# Shaping an antibody against a bacterial HIRAN domain

The target, a bacterial HIRAN domain-containing protein: MPSRKKVILQESPLAGFQYHRGPAIWPFLQLGETLHLKREPSNPHDRYAIAVWFKNEHLGYIPKRENRTLARLLDQGERLEATIIRLLDDDNPWRRIRFQVTWIGERTSEWVS

The starting antibody Fv: VH: EVQLVESGAEVKKPGASVKVSCKASGYTDDYYYMHWVRQAPGQRLEWMGWIIMAIGFKKYSQKFQDRVTITRDTSASTAYMELSSLRSEDTAIYYCARVEEILIVRPDNSTYYYSQYWGQGTLVTVSS VL: QSALTQPASVSGSPGQSITISCTGTSSDVGRYGTFSWFQQHPGKAPKLMLYDVSKRLSGVSSRFSGSKSGNTASLTISGLQAEDEADYYCSSYAYVNNAVFGGGTKLTVL

The site centers on the target's strand from Arg4 to Glu11. Around it lie Trp103, Gly105 and Arg107, the helical residues Thr69, Leu70 and Leu73, and the basic side chains of Arg86 and Arg98. All structures and effects described here come from a prediction model, and real binding may differ.

Antibody residues carry H: for the heavy chain or L: for the light chain, and residues without a prefix belong to the target. Numbering runs sequentially along each chain. Every round alters the best design so far, called the parent, and is judged against it.

## 1. What does L:p.Arg31Lys/L:p.Asn97Gln do?

L:Arg31 sits near the like charges of Arg86 and Arg95, while L:Asn97 has no lasting contact with the target. The pair is predicted to be tolerated, without gain, and the parent stays. L:Lys31 makes no stable contact, and L:Gln97 only grazes Gln10 and Glu11. Any relief from repulsion seems too small to register.

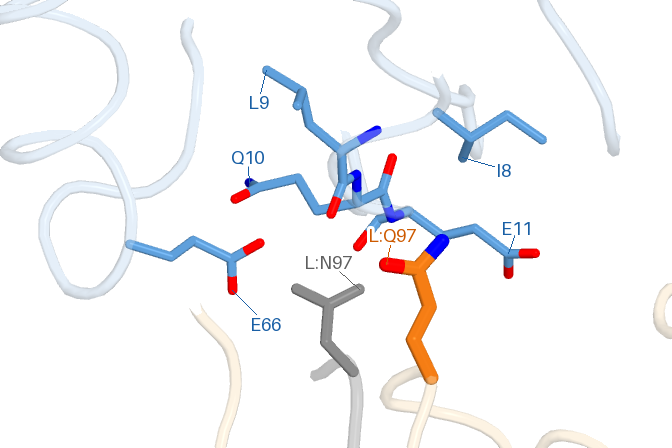
L:p.Asn97Gln near Gln10 and Glu11, with the old side chain in gray, the new one in orange and target residues in blue. Here and below, any dashes link polar atoms that lie close in one sampled model; the text follows the consensus of the predictions, so the two can differ.

## 2. How does H:p.Phe57Trp/H:p.Val105Leu/L:p.Asp28Thr fare?

H:Phe57 lies against Leu9, Thr69, Leu70 and Leu73. H:Val105 rests on Lys6 and forms a backbone hydrogen bond with Arg4, while L:Asp28 has no regular partner. The combination is predicted to weaken binding severely and is dropped. The model cannot place this antibody reliably. Larger side chains may crowd the two heavy-chain sites, but no single substitution can be blamed.

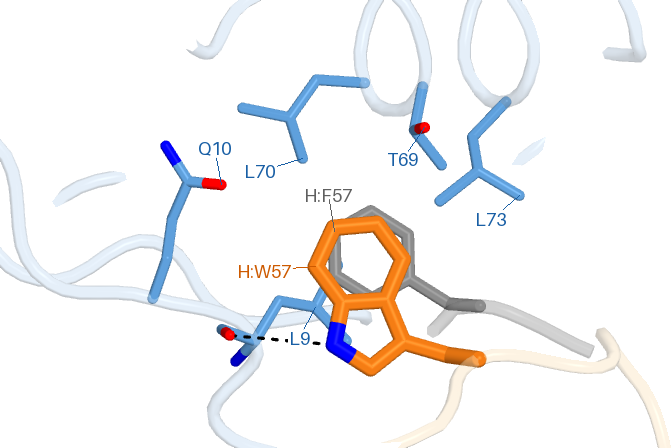
H:p.Phe57Trp beside Leu9, Thr69, Leu70 and Leu73.

## 3. What comes of H:p.Ile55Thr/H:p.Leu103Lys/L:p.Tyr32Phe?

H:Ile55 nestles against Leu73 and Trp103. H:Leu103 touches Lys6 and pairs with its backbone, and L:Tyr32 leans on Arg86 and Arg98, hydrogen bonding to the former. The calculation strongly disfavors this set, so the parent remains. No dependable binding mode emerges. A polar group in a greasy patch, a positive charge beside Lys6 and a lost hydroxyl are all possible causes.

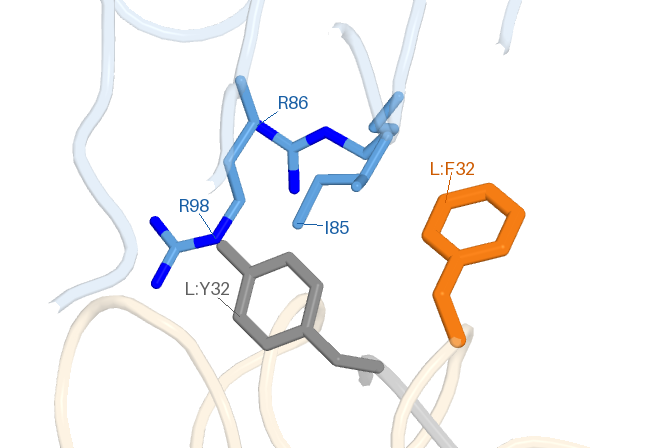
L:p.Tyr32Phe overlaid on the parent's complex, near Ile85, Arg86 and Arg98.

## 4. What happens with H:p.Ile55Asn?

Here only the CDR-H2 isoleucine that meets Leu73 and Trp103 changes. The substitution is predicted to be highly damaging and is not kept. The antibody's position on the target becomes uncertain. Asparagine is close to isoleucine in size but polar, so this spot probably needs a hydrophobic side chain. That would also fit the result with threonine in round 3.

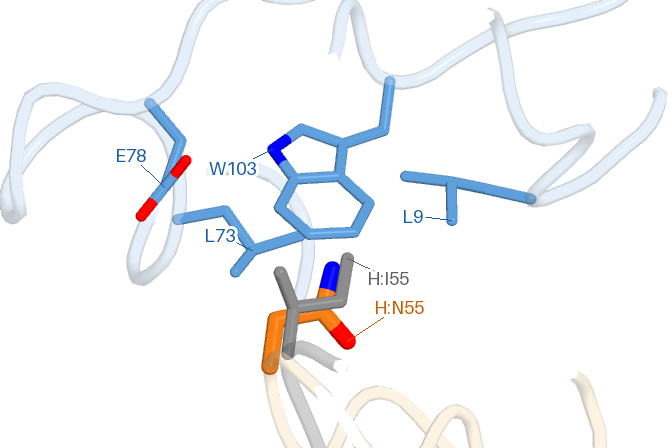
H:p.Ile55Asn with Leu9, Leu73, Glu78 and Trp103.

## 5. What is the effect of L:p.Tyr32Asp?

L:Tyr32, in CDR-L1, hydrogen bonds to Arg86 and lies against both it and Arg98. The variant is predicted to bind about as well as the parent, which is retained. L:Asp32 loses those contacts and ends up near the like charge of Glu11. The tyrosine thus appears dispensable, making it a less likely culprit in round 3.

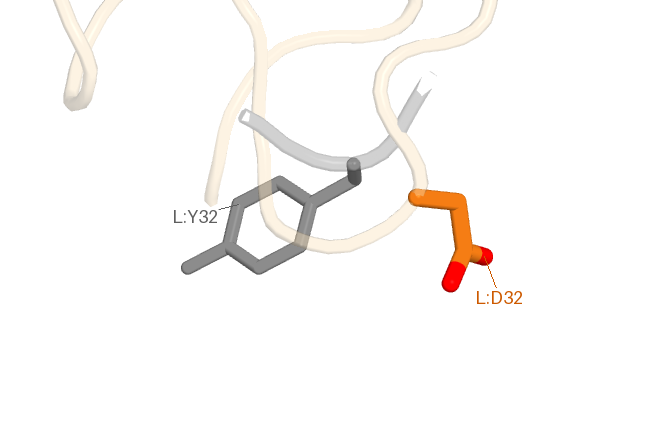
L:p.Tyr32Asp with the parent overlaid on the variant's complex, and no target residue near enough to draw.

## 6. Where does H:p.Tyr31Trp/H:p.Ala54Asp lead?

H:Tyr31 fits among Lys5, Trp103, Gly105 and Arg107 and hydrogen bonds to the Arg107 backbone. H:Ala54 touches Trp103. Together the substitutions are expected to hurt, and neither is carried forward. H:Trp31 keeps the packing and reaches Glu106 but loses the hydrogen bond, while H:Asp54 still meets Trp103. The cost could come from the missing bond, from pressing a charge against an aromatic ring, or from both.

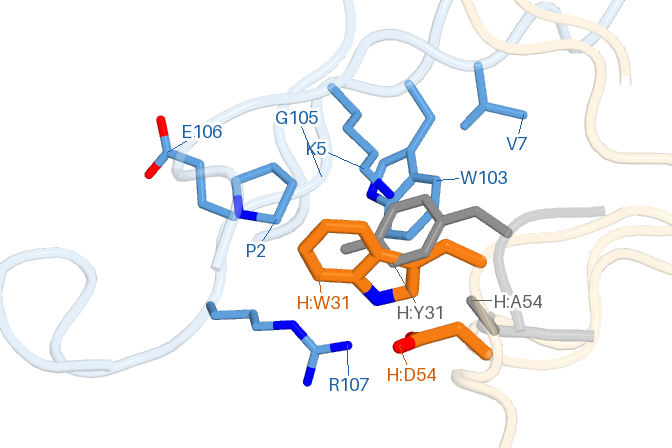
H:p.Tyr31Trp/H:p.Ala54Asp amid Lys5, Trp103, Gly105, Glu106 and Arg107.

## 7. What does L:p.Tyr95Leu change?

L:Tyr95, in CDR-L3, has no consistent contact in this parent. The calculation neither favors nor disfavors leucine, so tyrosine stays. L:Leu95 does settle against Glu11, but a hydrocarbon side chain cannot complement that residue's charge, which may be why the contact adds nothing evident.

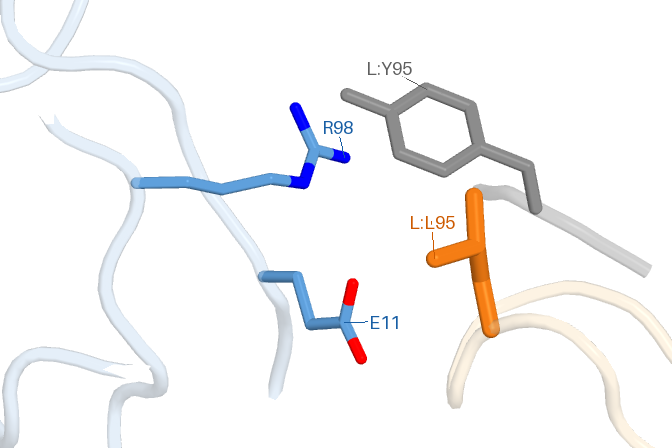
L:p.Tyr95Leu near Glu11 and Arg98, with the parent overlaid on the variant's complex.

## 8. How does H:p.Leu103Thr fare?

H:Leu103, in CDR-H3, holds Lys6 through packing and a backbone-to-backbone hydrogen bond. Threonine is predicted to strengthen binding, and this variant becomes the parent. H:Thr103 keeps the backbone bond but gives up the packing, and elsewhere L:Arg31 no longer sits close to Arg86. Threonine's branched side chain suits an extended backbone, so it may steady the pairing with the target's strand, though the contacts alone do not establish this.

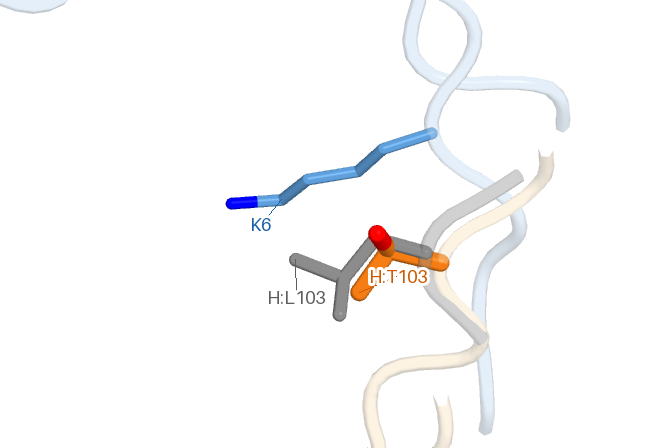
H:p.Leu103Thr next to Lys6.

## 9. What comes of H:p.Arg106Ile/L:p.Gly33Arg/L:p.Tyr95Asp?

H:Arg106 only brushes Ser3, and L:Gly33 has no firm contact. In the current parent, L:Tyr95 hydrogen bonds to Glu66. The trio is expected to help, and all three substitutions are carried forward. H:Ile106 rests against Ser3, L:Arg33 forms a salt bridge with Glu11, and L:Asp95 has no steady partner at this stage. The new charge pair is a plausible reason, as is removing an arginine near the target's basic N-terminal stretch, but their shares cannot be separated.

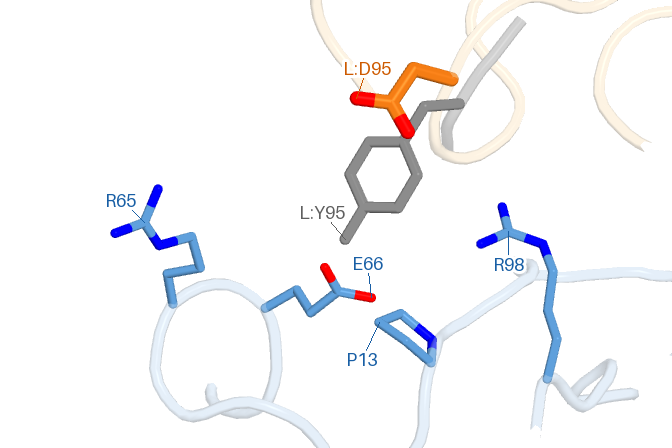
L:p.Tyr95Asp with Pro13, Arg65, Glu66 and Arg98.

## 10. What does H:p.Ile102Tyr/L:p.Val96Trp do?

H:Ile102 lies against Lys5, while L:Val96 makes only glancing contact with Glu11 and Arg98. The variant is predicted to bind better and takes over as the parent. H:Tyr102 stays on Lys5, and L:Trp96 both covers Glu11 and hydrogen bonds to its backbone. Tryptophan offers a broad surface and a hydrogen-bond donor that valine's side chain lacks, while a tyrosine ring can cradle a lysine. Either or both may account for the gain.

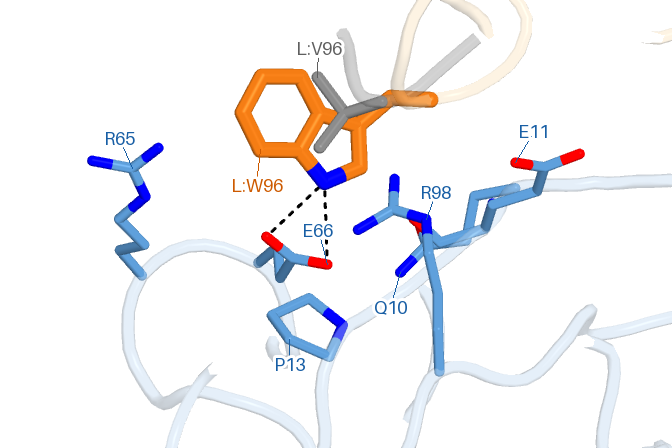
L:p.Val96Trp among Gln10, Glu11, Pro13 and Arg98.

## 11. What is the effect of H:p.Asp29Phe?

H:Asp29, in CDR-H1, forms a salt bridge with Lys5. Phenylalanine is expected to hurt greatly, and the parent stands. The model finds no trustworthy arrangement of the complex. The substitution removes the lysine's charge partner and puts a bulky nonpolar ring in its place, which suggests that the salt bridge is an anchor.

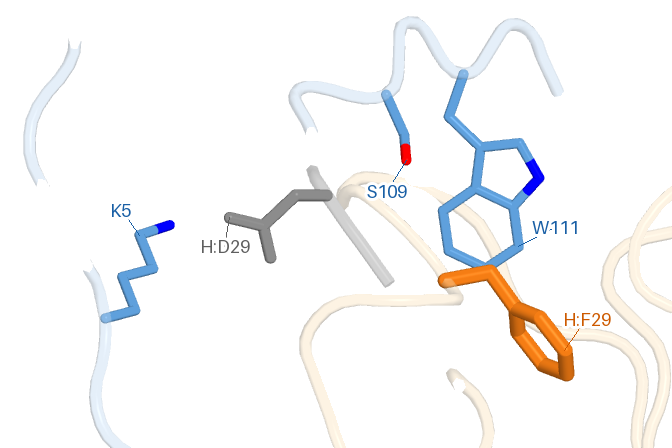
H:p.Asp29Phe overlaid on the parent's complex, near Lys5, Ser109 and Trp111.

## 12. What happens with H:p.Asp29Phe/H:p.Ile104Val/L:p.Ala99Trp?

H:Asp29 pairs with Lys5, H:Ile104 skims Ser3 and Arg4, and L:Ala99 makes no regular contact. This variant is predicted to bind far worse and is set aside. Its placement is too uncertain to read contacts from. H:p.Asp29Phe has a similar effect alone, so little can be learned about its companions.

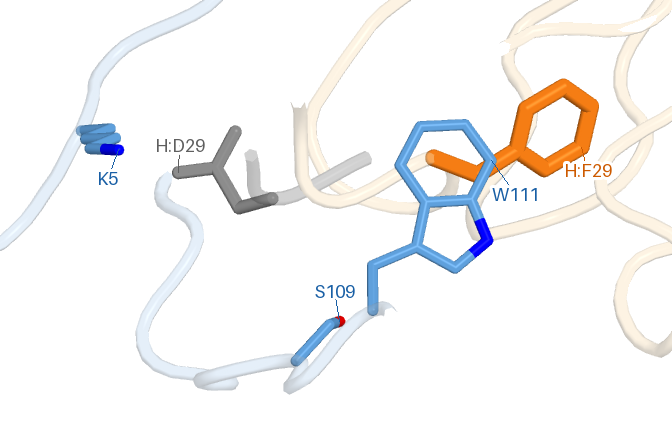
H:p.Asp29Phe laid over the parent's complex, beside Lys5, Ser109 and Trp111.

## 13. Where does L:p.Gly30Glu lead?

L:Gly30, in CDR-L1, has no stable contact with the target. Glutamate is predicted to leave binding essentially unchanged and is not adopted. L:Glu30 just reaches Arg86 without forming a salt bridge. Opposite charges probably gain little from so loose an encounter.

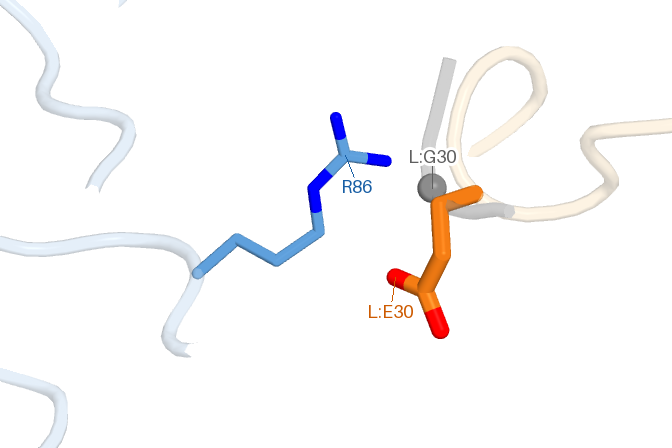
L:p.Gly30Glu near Arg86.

## 14. How does H:p.Asp29Phe/H:p.Ile104Val fare?

The substitutions replace the salt-bridge partner of Lys5 and an isoleucine in light contact with Ser3 and Arg4. The pair is heavily disfavored by the calculation, and the parent is kept. Again the complex has no well-defined shape. The result resembles round 12 even without L:Trp99, consistent with the loss of H:Asp29 being the shared cause.

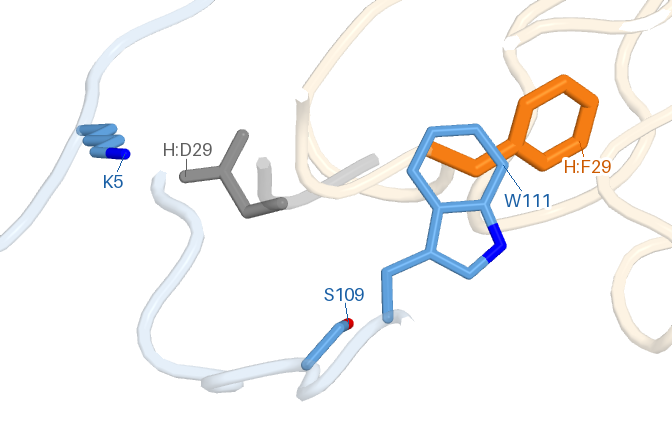
H:p.Asp29Phe superimposed on the parent's complex, with Lys5, Ser109 and Trp111.

## 15. What does L:p.Val29Ile change?

L:Val29 makes only a faint contact with Arg86. Isoleucine is predicted to be tolerated but no better, so valine remains. Although larger, L:Ile29 has no lasting contact with the target, suggesting that this position contributes little to the interface.

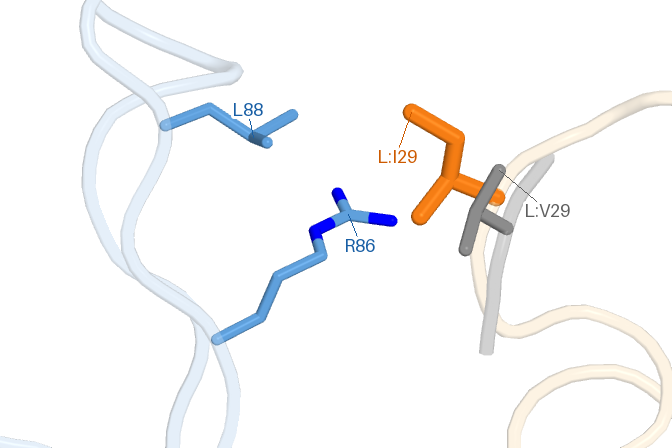
L:p.Val29Ile with Arg86 and Leu88.

## 16. What comes of H:p.Asp29Phe/H:p.Ile104Val/L:p.Trp96Val?

H:Asp29 bridges to Lys5, H:Ile104 brushes Ser3 and Arg4, and L:Trp96 lies on Glu11 and bonds to its backbone. The set is predicted to weaken binding sharply and is discarded. No credible complex results. Since H:p.Asp29Phe suffices for such an outcome, this reversal cannot reveal how much L:Trp96 contributes.

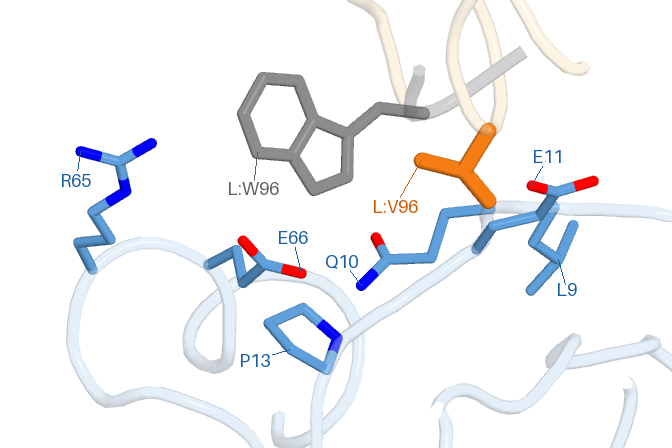
L:p.Trp96Val overlaid on the parent's complex, near Gln10, Glu11 and Pro13.

## 17. What does H:p.Ile52Val do?

In this parent, H:Ile52 lightly touches Val7, Ile8, Leu9 and Trp103. Valine is expected neither to help nor to hurt, and the parent is unchanged. H:Val52 still grazes Val7, Leu9 and Trp103, and H:Ile55 now presses against Leu9. The neighbor may be making up for the missing methyl group.

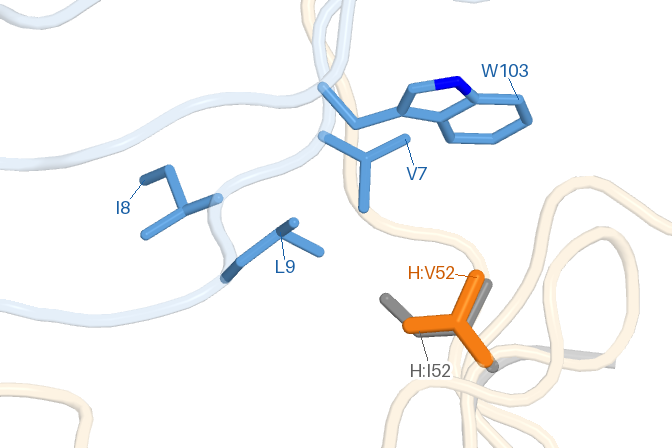
H:p.Ile52Val among Val7, Ile8, Leu9 and Trp103.

## Which design comes out best?

The design from round 10 is the best overall and is predicted to bind far better than the starting antibody. It carries H:p.Ile102Tyr/H:p.Leu103Thr/H:p.Arg106Ile/L:p.Gly33Arg/L:p.Tyr95Asp/L:p.Val96Trp.

Its sequence: VH: EVQLVESGAEVKKPGASVKVSCKASGYTDDYYYMHWVRQAPGQRLEWMGWIIMAIGFKKYSQKFQDRVTITRDTSASTAYMELSSLRSEDTAIYYCARVEEYTIVIPDNSTYYYSQYWGQGTLVTVSS VL: QSALTQPASVSGSPGQSITISCTGTSSDVGRYRTFSWFQQHPGKAPKLMLYDVSKRLSGVSSRFSGSKSGNTASLTISGLQAEDEADYYCSSYADWNNAVFGGGTKLTVL

The interface is modelled with confidence. It includes salt bridges from L:Asp95 to Arg98 and from L:Asp28 to Arg86, although neither residue has a steady partner when first examined above.

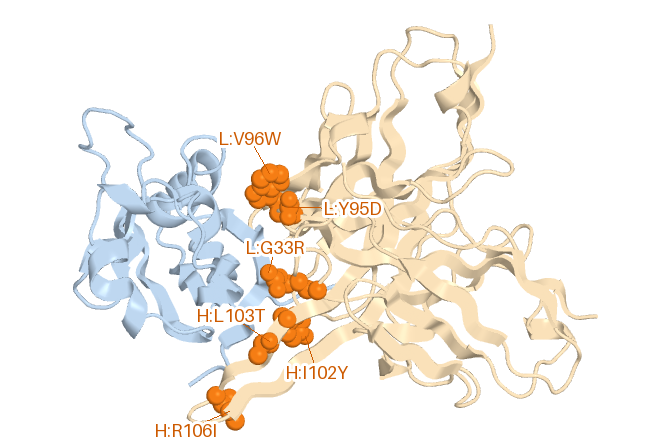
The whole final complex, with the target in pale blue, the antibody in pale orange and side chains that differ from the start as orange spheres.

## What does this target want from a binder?

The predictions favor a heavy chain that follows the target's N-terminal strand, with H:Thr103 and H:Val105 bonding backbone to backbone with Lys6 and Arg4, and H:Tyr33 bonding to the Ile8 backbone. At H:103, threonine is preferred to leucine. Lys5 is best served by an acidic partner at H:29, with H:Tyr102 alongside. The patch of Leu9, Leu70, Leu73 and Trp103 calls for hydrophobic side chains, supplied by H:Ile55 and H:Phe57, while H:Tyr31 provides a ring and a hydrogen bond near Arg107.

On the light chain, the favored design meets Glu11 with a positive charge at L:33 and a tryptophan at L:96, and offers acids to Arg86 and Arg98. The evidence for these comes from combinations, so their individual value is uncertain. The substitutions tried from L:29 through L:32 bring no predicted gain.

The calculations argue most clearly against a polar residue at H:55 and against trading the H:29 acid for a nonpolar ring. Enlarging H:Tyr31, H:Phe57 or H:Val105, or adding a charge at H:54, also warrants caution, though each is disfavored only alongside other substitutions.